Engineer: The target is a bacterial plasmid stabilization system protein: MEYSIAKEASQDLDEILDYFLVRNINAGSRFIREFNKKCQNIAQFPNIGRSYPKFDPRLRGIRLDSYIIFYRVFEDSIVIVRVVSGYRDLSSIFADVDDE

The starting design is a minibinder of 86 residues: HYKKVNFEKALAKYLFKFIRLLVKIGKYDKKDFEKIEKITKIAIDEFIKNKSDLKSSAFLKLKKLEKYLKKNKGNPSINDMLAIIN

Backbone model:
Amino acid sequence: MEYSIAKEASQDLDEILDYFLVRNINAGSRFIREFNKKCQNIAQFPNIGRSYPKFDPRLRGIRLDSYIIFYRVFEDSIVIVRVVSGYRDLSSIFADVDDE
Amino acid sequence: HYKKVNFEKALAKYLFKFIRLLVKIGKYDKKDFEKIEKITKIAIDEFIKNKSDLKSSAFLKLKKLEKYLKKNKGNPSINDMLAIIN
């Protein structure tokens, strides 16, 4: 199954990597490697992540370190929608779905 | 505007951003050069392992960077590295 990365998730990744860039370059390179591995696992096993039906019946999440990779499962594809800190309020992250 | 992210290309992009950052701030040391060398080798190995396009601009820049770092172990110049990745 193929996967793609939404614009918002790409922006999330850029911010995470910029954080590591100024603090720990090796942690950033490891994060990229682990992110790729998680995306391959999601593509192979789309239901591996925890379901979040309160926000979207297709929405799932899987942990990567202190982050959660949020993705939507469609019939023939997967979209990585956000990559956010697990300490963030999820309601604030996904409230935009109804607004726009 | 969904995009696939190739791991080896993402790793090269991250490394090149790091080099540009070091030039911008003007503060770096030998440990920074060691990190650049390590990540360069990892990225090259991933291009080869994944059978990626070895004629791509990113891969060619990585190989030039690796060769430069081997030749200049004692005192590499960050501006020389910038010239390679640009």

How does it sit?

Analyst: Every structure and binding effect here is predicted, and none is measured. The binder's opening loop lies along a target strand, with Lys3 hydrogen bonded to target Ile5, backbone to backbone. Its first helix lays Phe7, Leu11, Tyr14, Lys17, Phe18 and Leu21 against the target's helices. From its second helix, Lys35 and Ile39 reach target Ile25.

Engineer: Binder Lys17 forms a salt bridge with target Asp18 and rests on target Leu21. What does K17H do?

Analyst: It underperforms the start in silico, so the start remains the incumbent, the best design so far. No reliable pose emerges, which leaves no contacts to explain the loss.

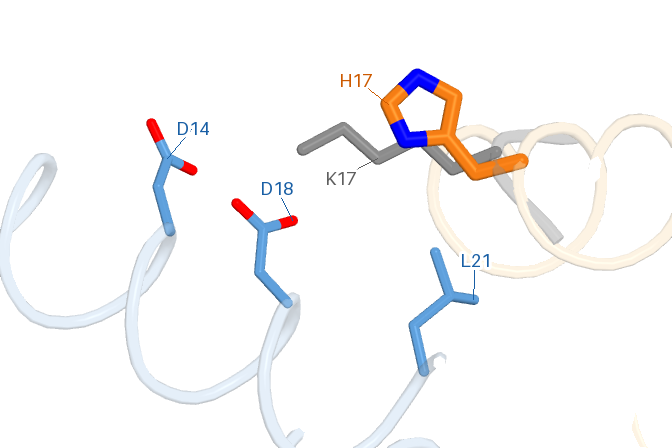
K17H is shown with the old side chain in gray, the new one in orange, and target Asp14, Asp18 and Leu21 in blue. Only one of the repeated predictions is pictured each time, with dashes for its possible hydrogen bonds; the discussion ignores those that don't recur across predictions.

Engineer: In the binder's loop, Val5 touches target Ile5. What about V5F?

Analyst: This design outperforms the incumbent in silico by a wide margin and replaces it. Phe5 contacts target Tyr3, Ile5, Leu13, Ile32, Phe35 and Asn36, with a backbone hydrogen bond to Tyr3. Binder Lys4 also gains contact with Tyr3, while binder Tyr2 leaves target Val79. The ring probably fills a largely hydrophobic pocket between strand and helices that valine is too short to occupy.

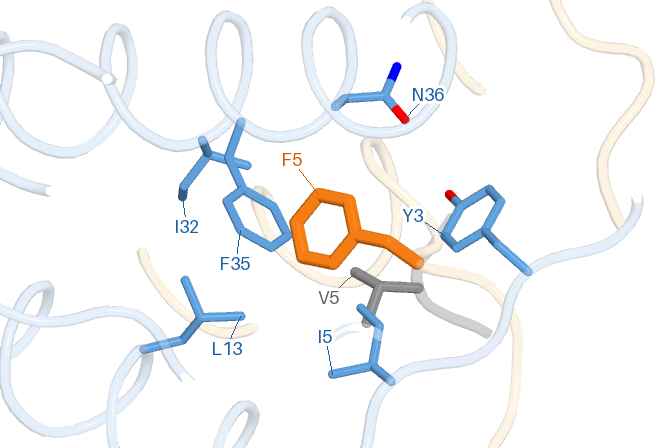
V5F is shown with target Tyr3, Ile5, Leu13, Ile32, Phe35 and Asn36.

Engineer: Binder Tyr14 lies across target Leu17, Leu21, Ile25, Gly28, Ser29 and Ile32, and hydrogen bonds to the Ile25 backbone. How does Y14M fare?

Analyst: It underperforms heavily in silico, and Tyr14 stays. Methionine loses Leu17, Leu21 and the hydrogen bond, although binder Ala10 and Leu11 now reach target Ile32. A slim, flexible chain likely covers this surface less well than a broad ring.

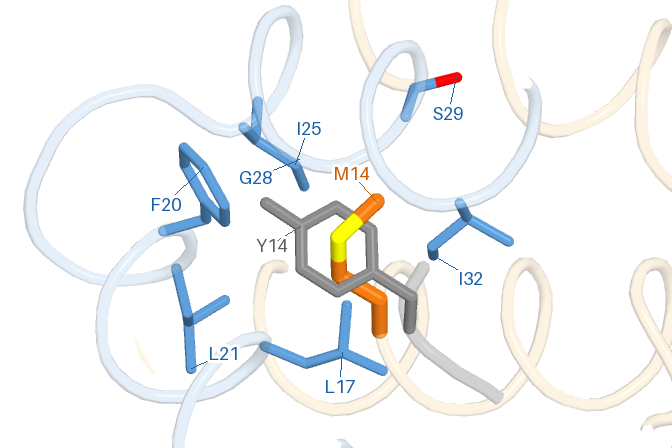
Y14M appears among target Leu17, Leu21, Ile25 and Ile32.

Engineer: Back at binder Lys17, beside target Asp18 and Leu21, what happens with K17R?

Analyst: In silico it underperforms the incumbent and is dropped. Arginine keeps both the salt bridge and the packing, but binder Lys13 loses its bridge to target Asp14. The bulkier charged group may disturb its neighbours, though the contacts do not establish a cause.

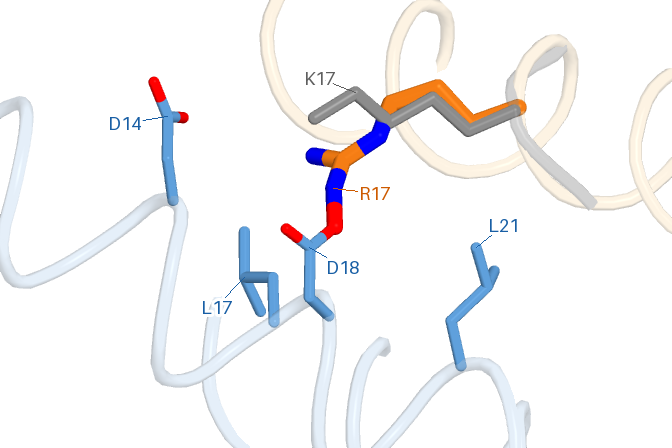
K17R is drawn beside target Asp14, Leu17, Asp18 and Leu21.

Engineer: On the binder's second helix, Lys35 leans on target Ile25. And K35S?

Analyst: The design outperforms in silico, so the incumbent now carries V5F and K35S. Ser35 trades the Ile25 contact for a hydrogen bond to target Asn26, and binder Leu11 gains target Ile32. A short hydroxyl side chain plausibly suits this polar spot better than a long, mobile lysine.

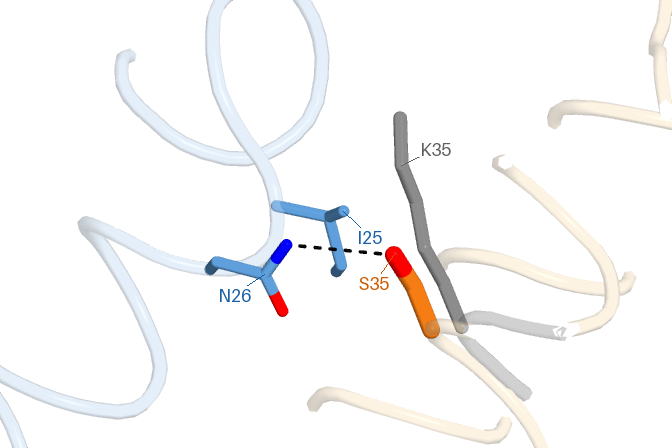
K35S is shown with target Ile25 and Asn26.

Engineer: Binder Phe5 sits among target Tyr3, Ile5, Leu13, Ile32, Phe35 and Asn36. What does F5D give?

Analyst: A design that greatly underperforms in silico, so Phe5 is kept. Aspartate only grazes target Ser10, and the backbone bond between binder Lys3 and target Ile5 disappears, though binder Ile42 picks up target Arg33. A charge is costly to bury, so the pocket probably empties and the loop loosens.

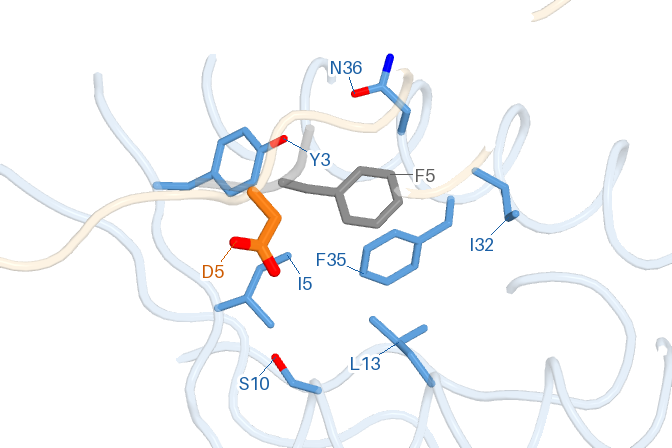
F5D appears with target Tyr3, Ile5, Ser10, Leu13, Ile32 and Phe35.

Engineer: Binder Tyr14 still covers the target patch from Leu17 to Ile32. How about Y14S?

Analyst: It underperforms the incumbent by a large margin in silico and is set aside. The pose shifts, with Ser14 hydrogen bonding to target Asp18 and touching target Leu21. Binder Phe18 and Ile39 find new contacts, but Phe5 loses target Asn36, and Phe7 loses target Arg33 and Asn36. The large ring seems to help seat the whole binder.

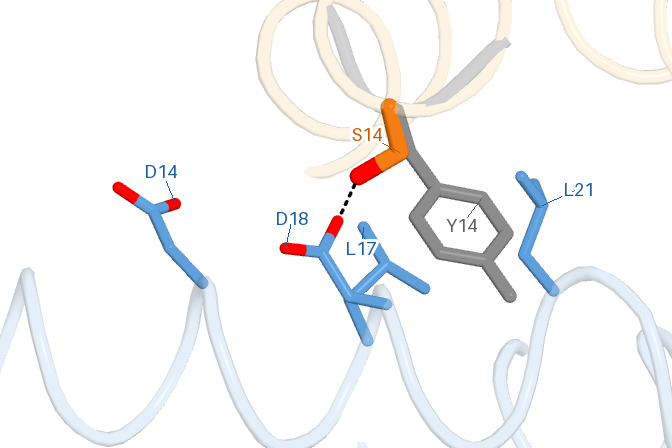
Y14S is shown near target Asp14, Leu17, Asp18 and Leu21, with the old binder laid onto the new pose.

Engineer: With that tyrosine on the same patch, what does Y14M do now that the binder has Ser35?

Analyst: It underperforms in silico, and the incumbent holds. This time methionine reaches target Leu21 as well as Ile25, Gly28, Ser29 and Ile32, and binder Ala10 gains Ile32. Target Leu17 and the hydrogen bond are still lost, suggesting that methionine only partly replaces the ring.

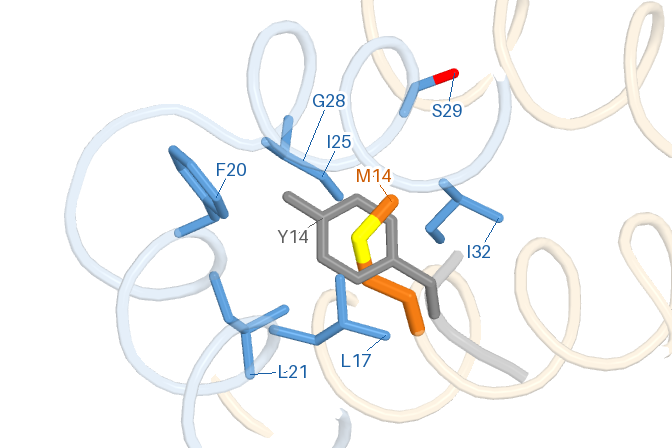
Y14M is drawn against target Leu17, Leu21, Ile25 and Ile32.

Engineer: Lys38, on the binder's second helix, just brushes target Asn26. What comes of K38Q?

Analyst: It runs level with the incumbent in silico and is not adopted. Glutamine also only brushes Asn26, so the position probably contributes little with either residue.

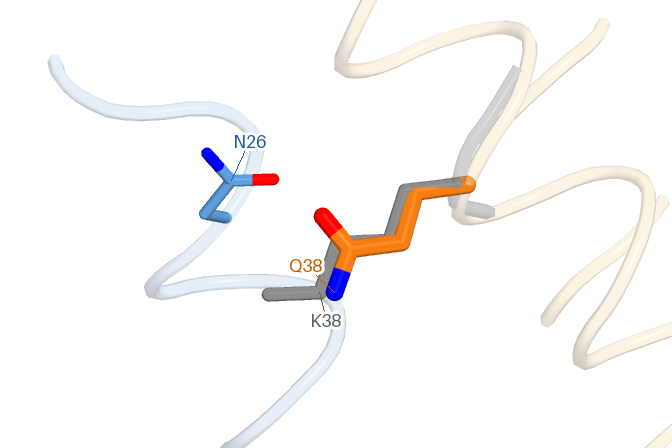
K38Q is shown next to target Asn26.

Engineer: Its neighbour Ile39 rests against target Ile25 and Ser29. And I39R?

Analyst: In silico this design underperforms severely, so Ile39 remains. Its pose is too uncertain to read contacts from. One possibility is that a long, charged side chain fits poorly where a compact hydrophobic one meets Ile25.

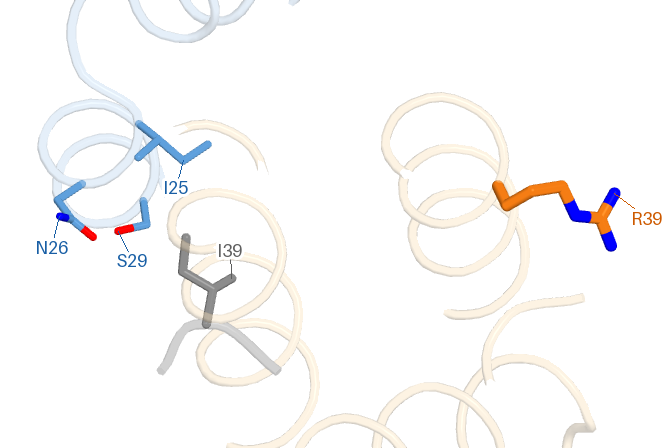
I39R is shown near target Ile25, Asn26 and Ser29, with the variant laid onto the earlier design's pose.

Engineer: Phe7, early in the binder's first helix, contacts target Ile32, Arg33 and Asn36. How does F7V compare?

Analyst: It outperforms the incumbent in silico, and the mutation joins V5F and K35S. Valine touches the same target residues, and binder Ile42 now meets Arg33. The smaller side chain may let the second helix settle closer to the target.

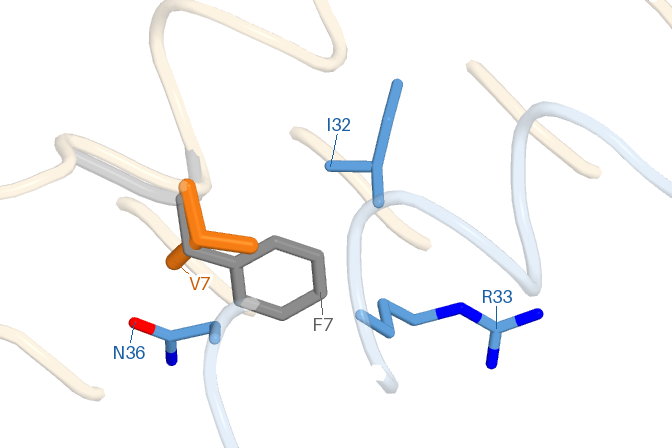
F7V appears with target Ile32, Arg33 and Asn36.

Engineer: On the binder's first helix, Lys13 has a salt bridge to target Asp14. What about K13R?

Analyst: The two designs are about even in silico, and Lys13 stays. Arginine makes only marginal contact with Asp14, which suggests the bridge is worth little.

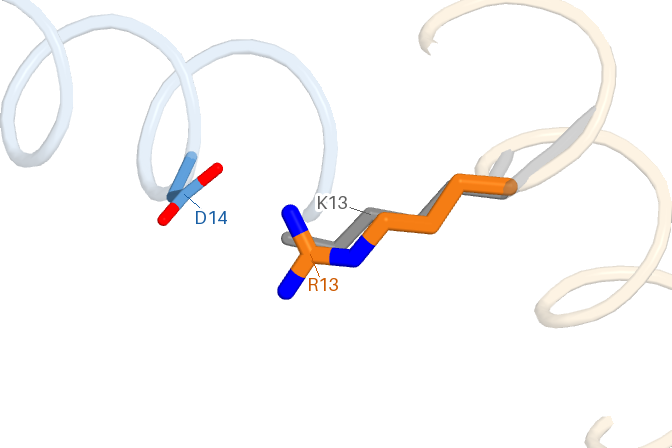
K13R is drawn beside target Asp14.

Engineer: Binder Lys17 still pairs with target Asp18 and touches target Leu21. What does K17Q do?

Analyst: It roughly matches the incumbent in silico, without replacing it. Glutamine keeps Leu21 and gives up the salt bridge, so the charge appears dispensable. Since histidine and arginine both do worse, shape may matter more here.

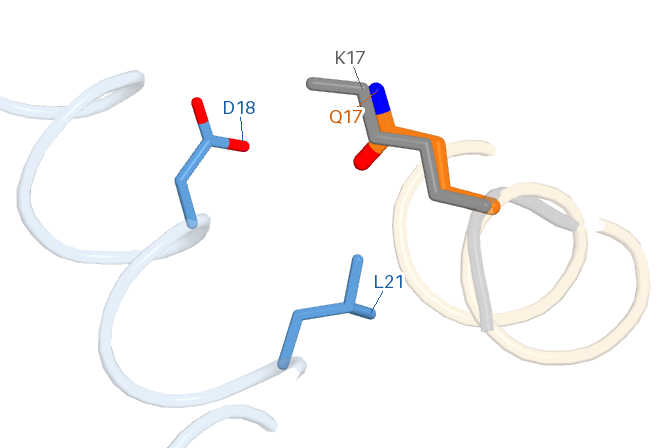
K17Q is shown with target Asp18 and Leu21.

Engineer: In the binder's loop, Lys4 lies against target Tyr3. And K4T?

Analyst: Performance is essentially unchanged in silico, so Lys4 is retained. Threonine merely skims target Tyr3 and Ile5, implying that the lysine's packing adds little.

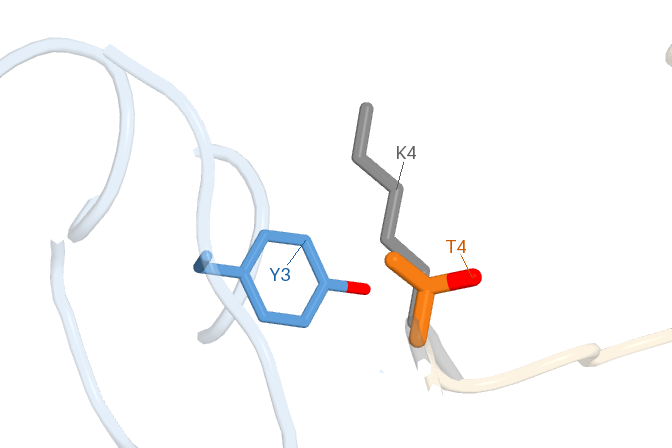
K4T appears next to target Tyr3.

Engineer: Nearby, binder Tyr2 contacts target Ser4, Ile5 and Ala6. How does Y2M fare?

Analyst: It neither outperforms nor underperforms in silico, and Tyr2 stays. Methionine keeps Ile5 and Ala6 and exchanges Ser4 for target Val79, apparently an even trade.

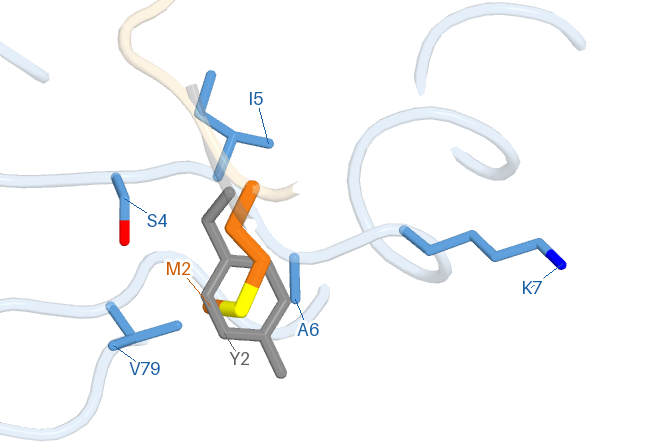
Y2M is drawn with target Ser4, Ile5, Ala6, Lys7 and Val79.

Engineer: Binder Tyr14 has its ring on the target's helices and a hydrogen bond to the target Ile25 backbone. What happens with Y14F?

Analyst: In silico it is on a par with the incumbent, which stays. Phenylalanine keeps target Leu17, Leu21, Ile25, Gly28 and Ile32, and swaps Ser29 for Phe20. The hydrogen bond goes, as does the bridge from binder Lys13 to target Asp14. Set beside methionine and serine, this points to the ring mattering more than the hydroxyl. It also makes that lost bridge a doubtful explanation for K17R.

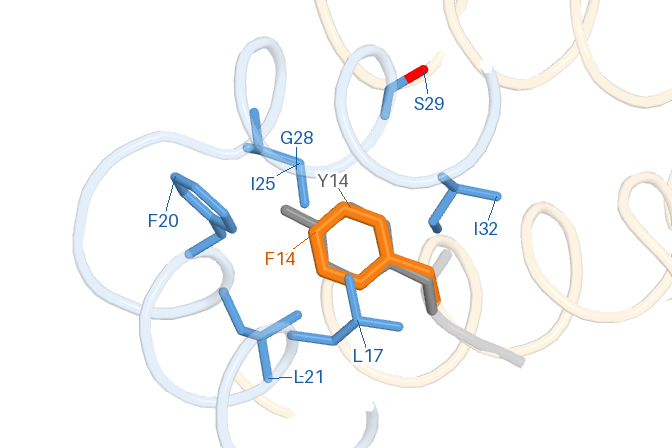
Y14F is shown among target Leu17, Phe20, Leu21, Ile25 and Ile32.

Engineer: Ile42, on the binder's second helix, touches target Arg33. What does I42T give?

Analyst: A near tie in silico, so the mutation is not carried forward. Threonine still touches Arg33, and either branched side chain seems adequate.

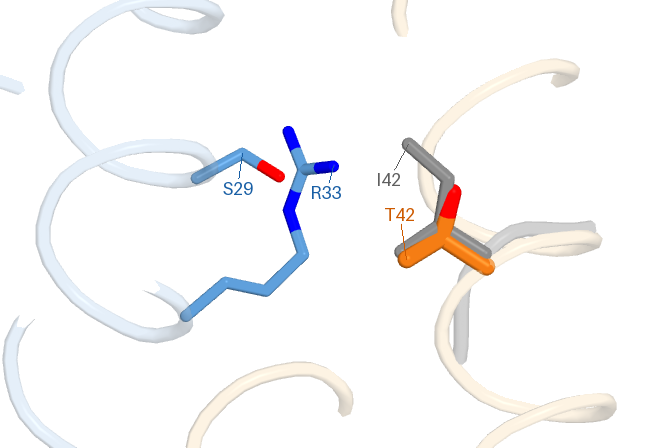
I42T appears with target Ser29 and Arg33.

Engineer: Which design is best overall?

Analyst: The one with V5F, K35S and F7V, which far outperforms the start in silico and has a confidently predicted interface. Its sequence is: HYKKFNVEKALAKYLFKFIRLLVKIGKYDKKDFESIEKITKIAIDEFIKNKSDLKSSAFLKLKKLEKYLKKNKGNPSINDMLAIIN

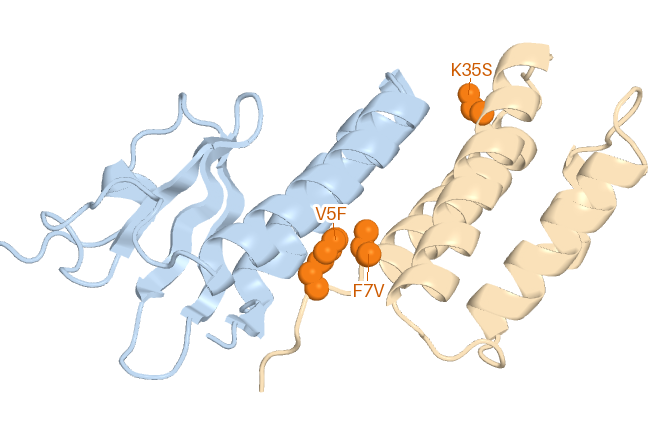
The whole final complex is shown with the target in pale blue, the binder in pale orange, and the side chains changed by V5F, F7V and K35S as orange spheres.

Engineer: So what does this target want from a binder?

Analyst: The predictions favor aromatic anchors at binder positions 5 and 14. Phenylalanine at 5 fills the pocket around target Ile5, Leu13, Ile32 and Phe35, next to the backbone pairing made by binder Lys3. Tyrosine or phenylalanine at 14 covers target Leu17, Leu21, Ile25 and Ile32. Around these anchors, they favor a compact valine at 7, a small hydrogen-bonding serine at 35 facing target Asn26, and isoleucine at 39 against target Ile25.

Binder positions 2, 4, 13, 38 and 42 tolerate the substitutions tried, and the salt bridges to target Asp14 and Asp18 each look optional. For predicted binding, avoid a small or acidic residue at 5, loss of the ring at 14, histidine or arginine at 17, and arginine at 39.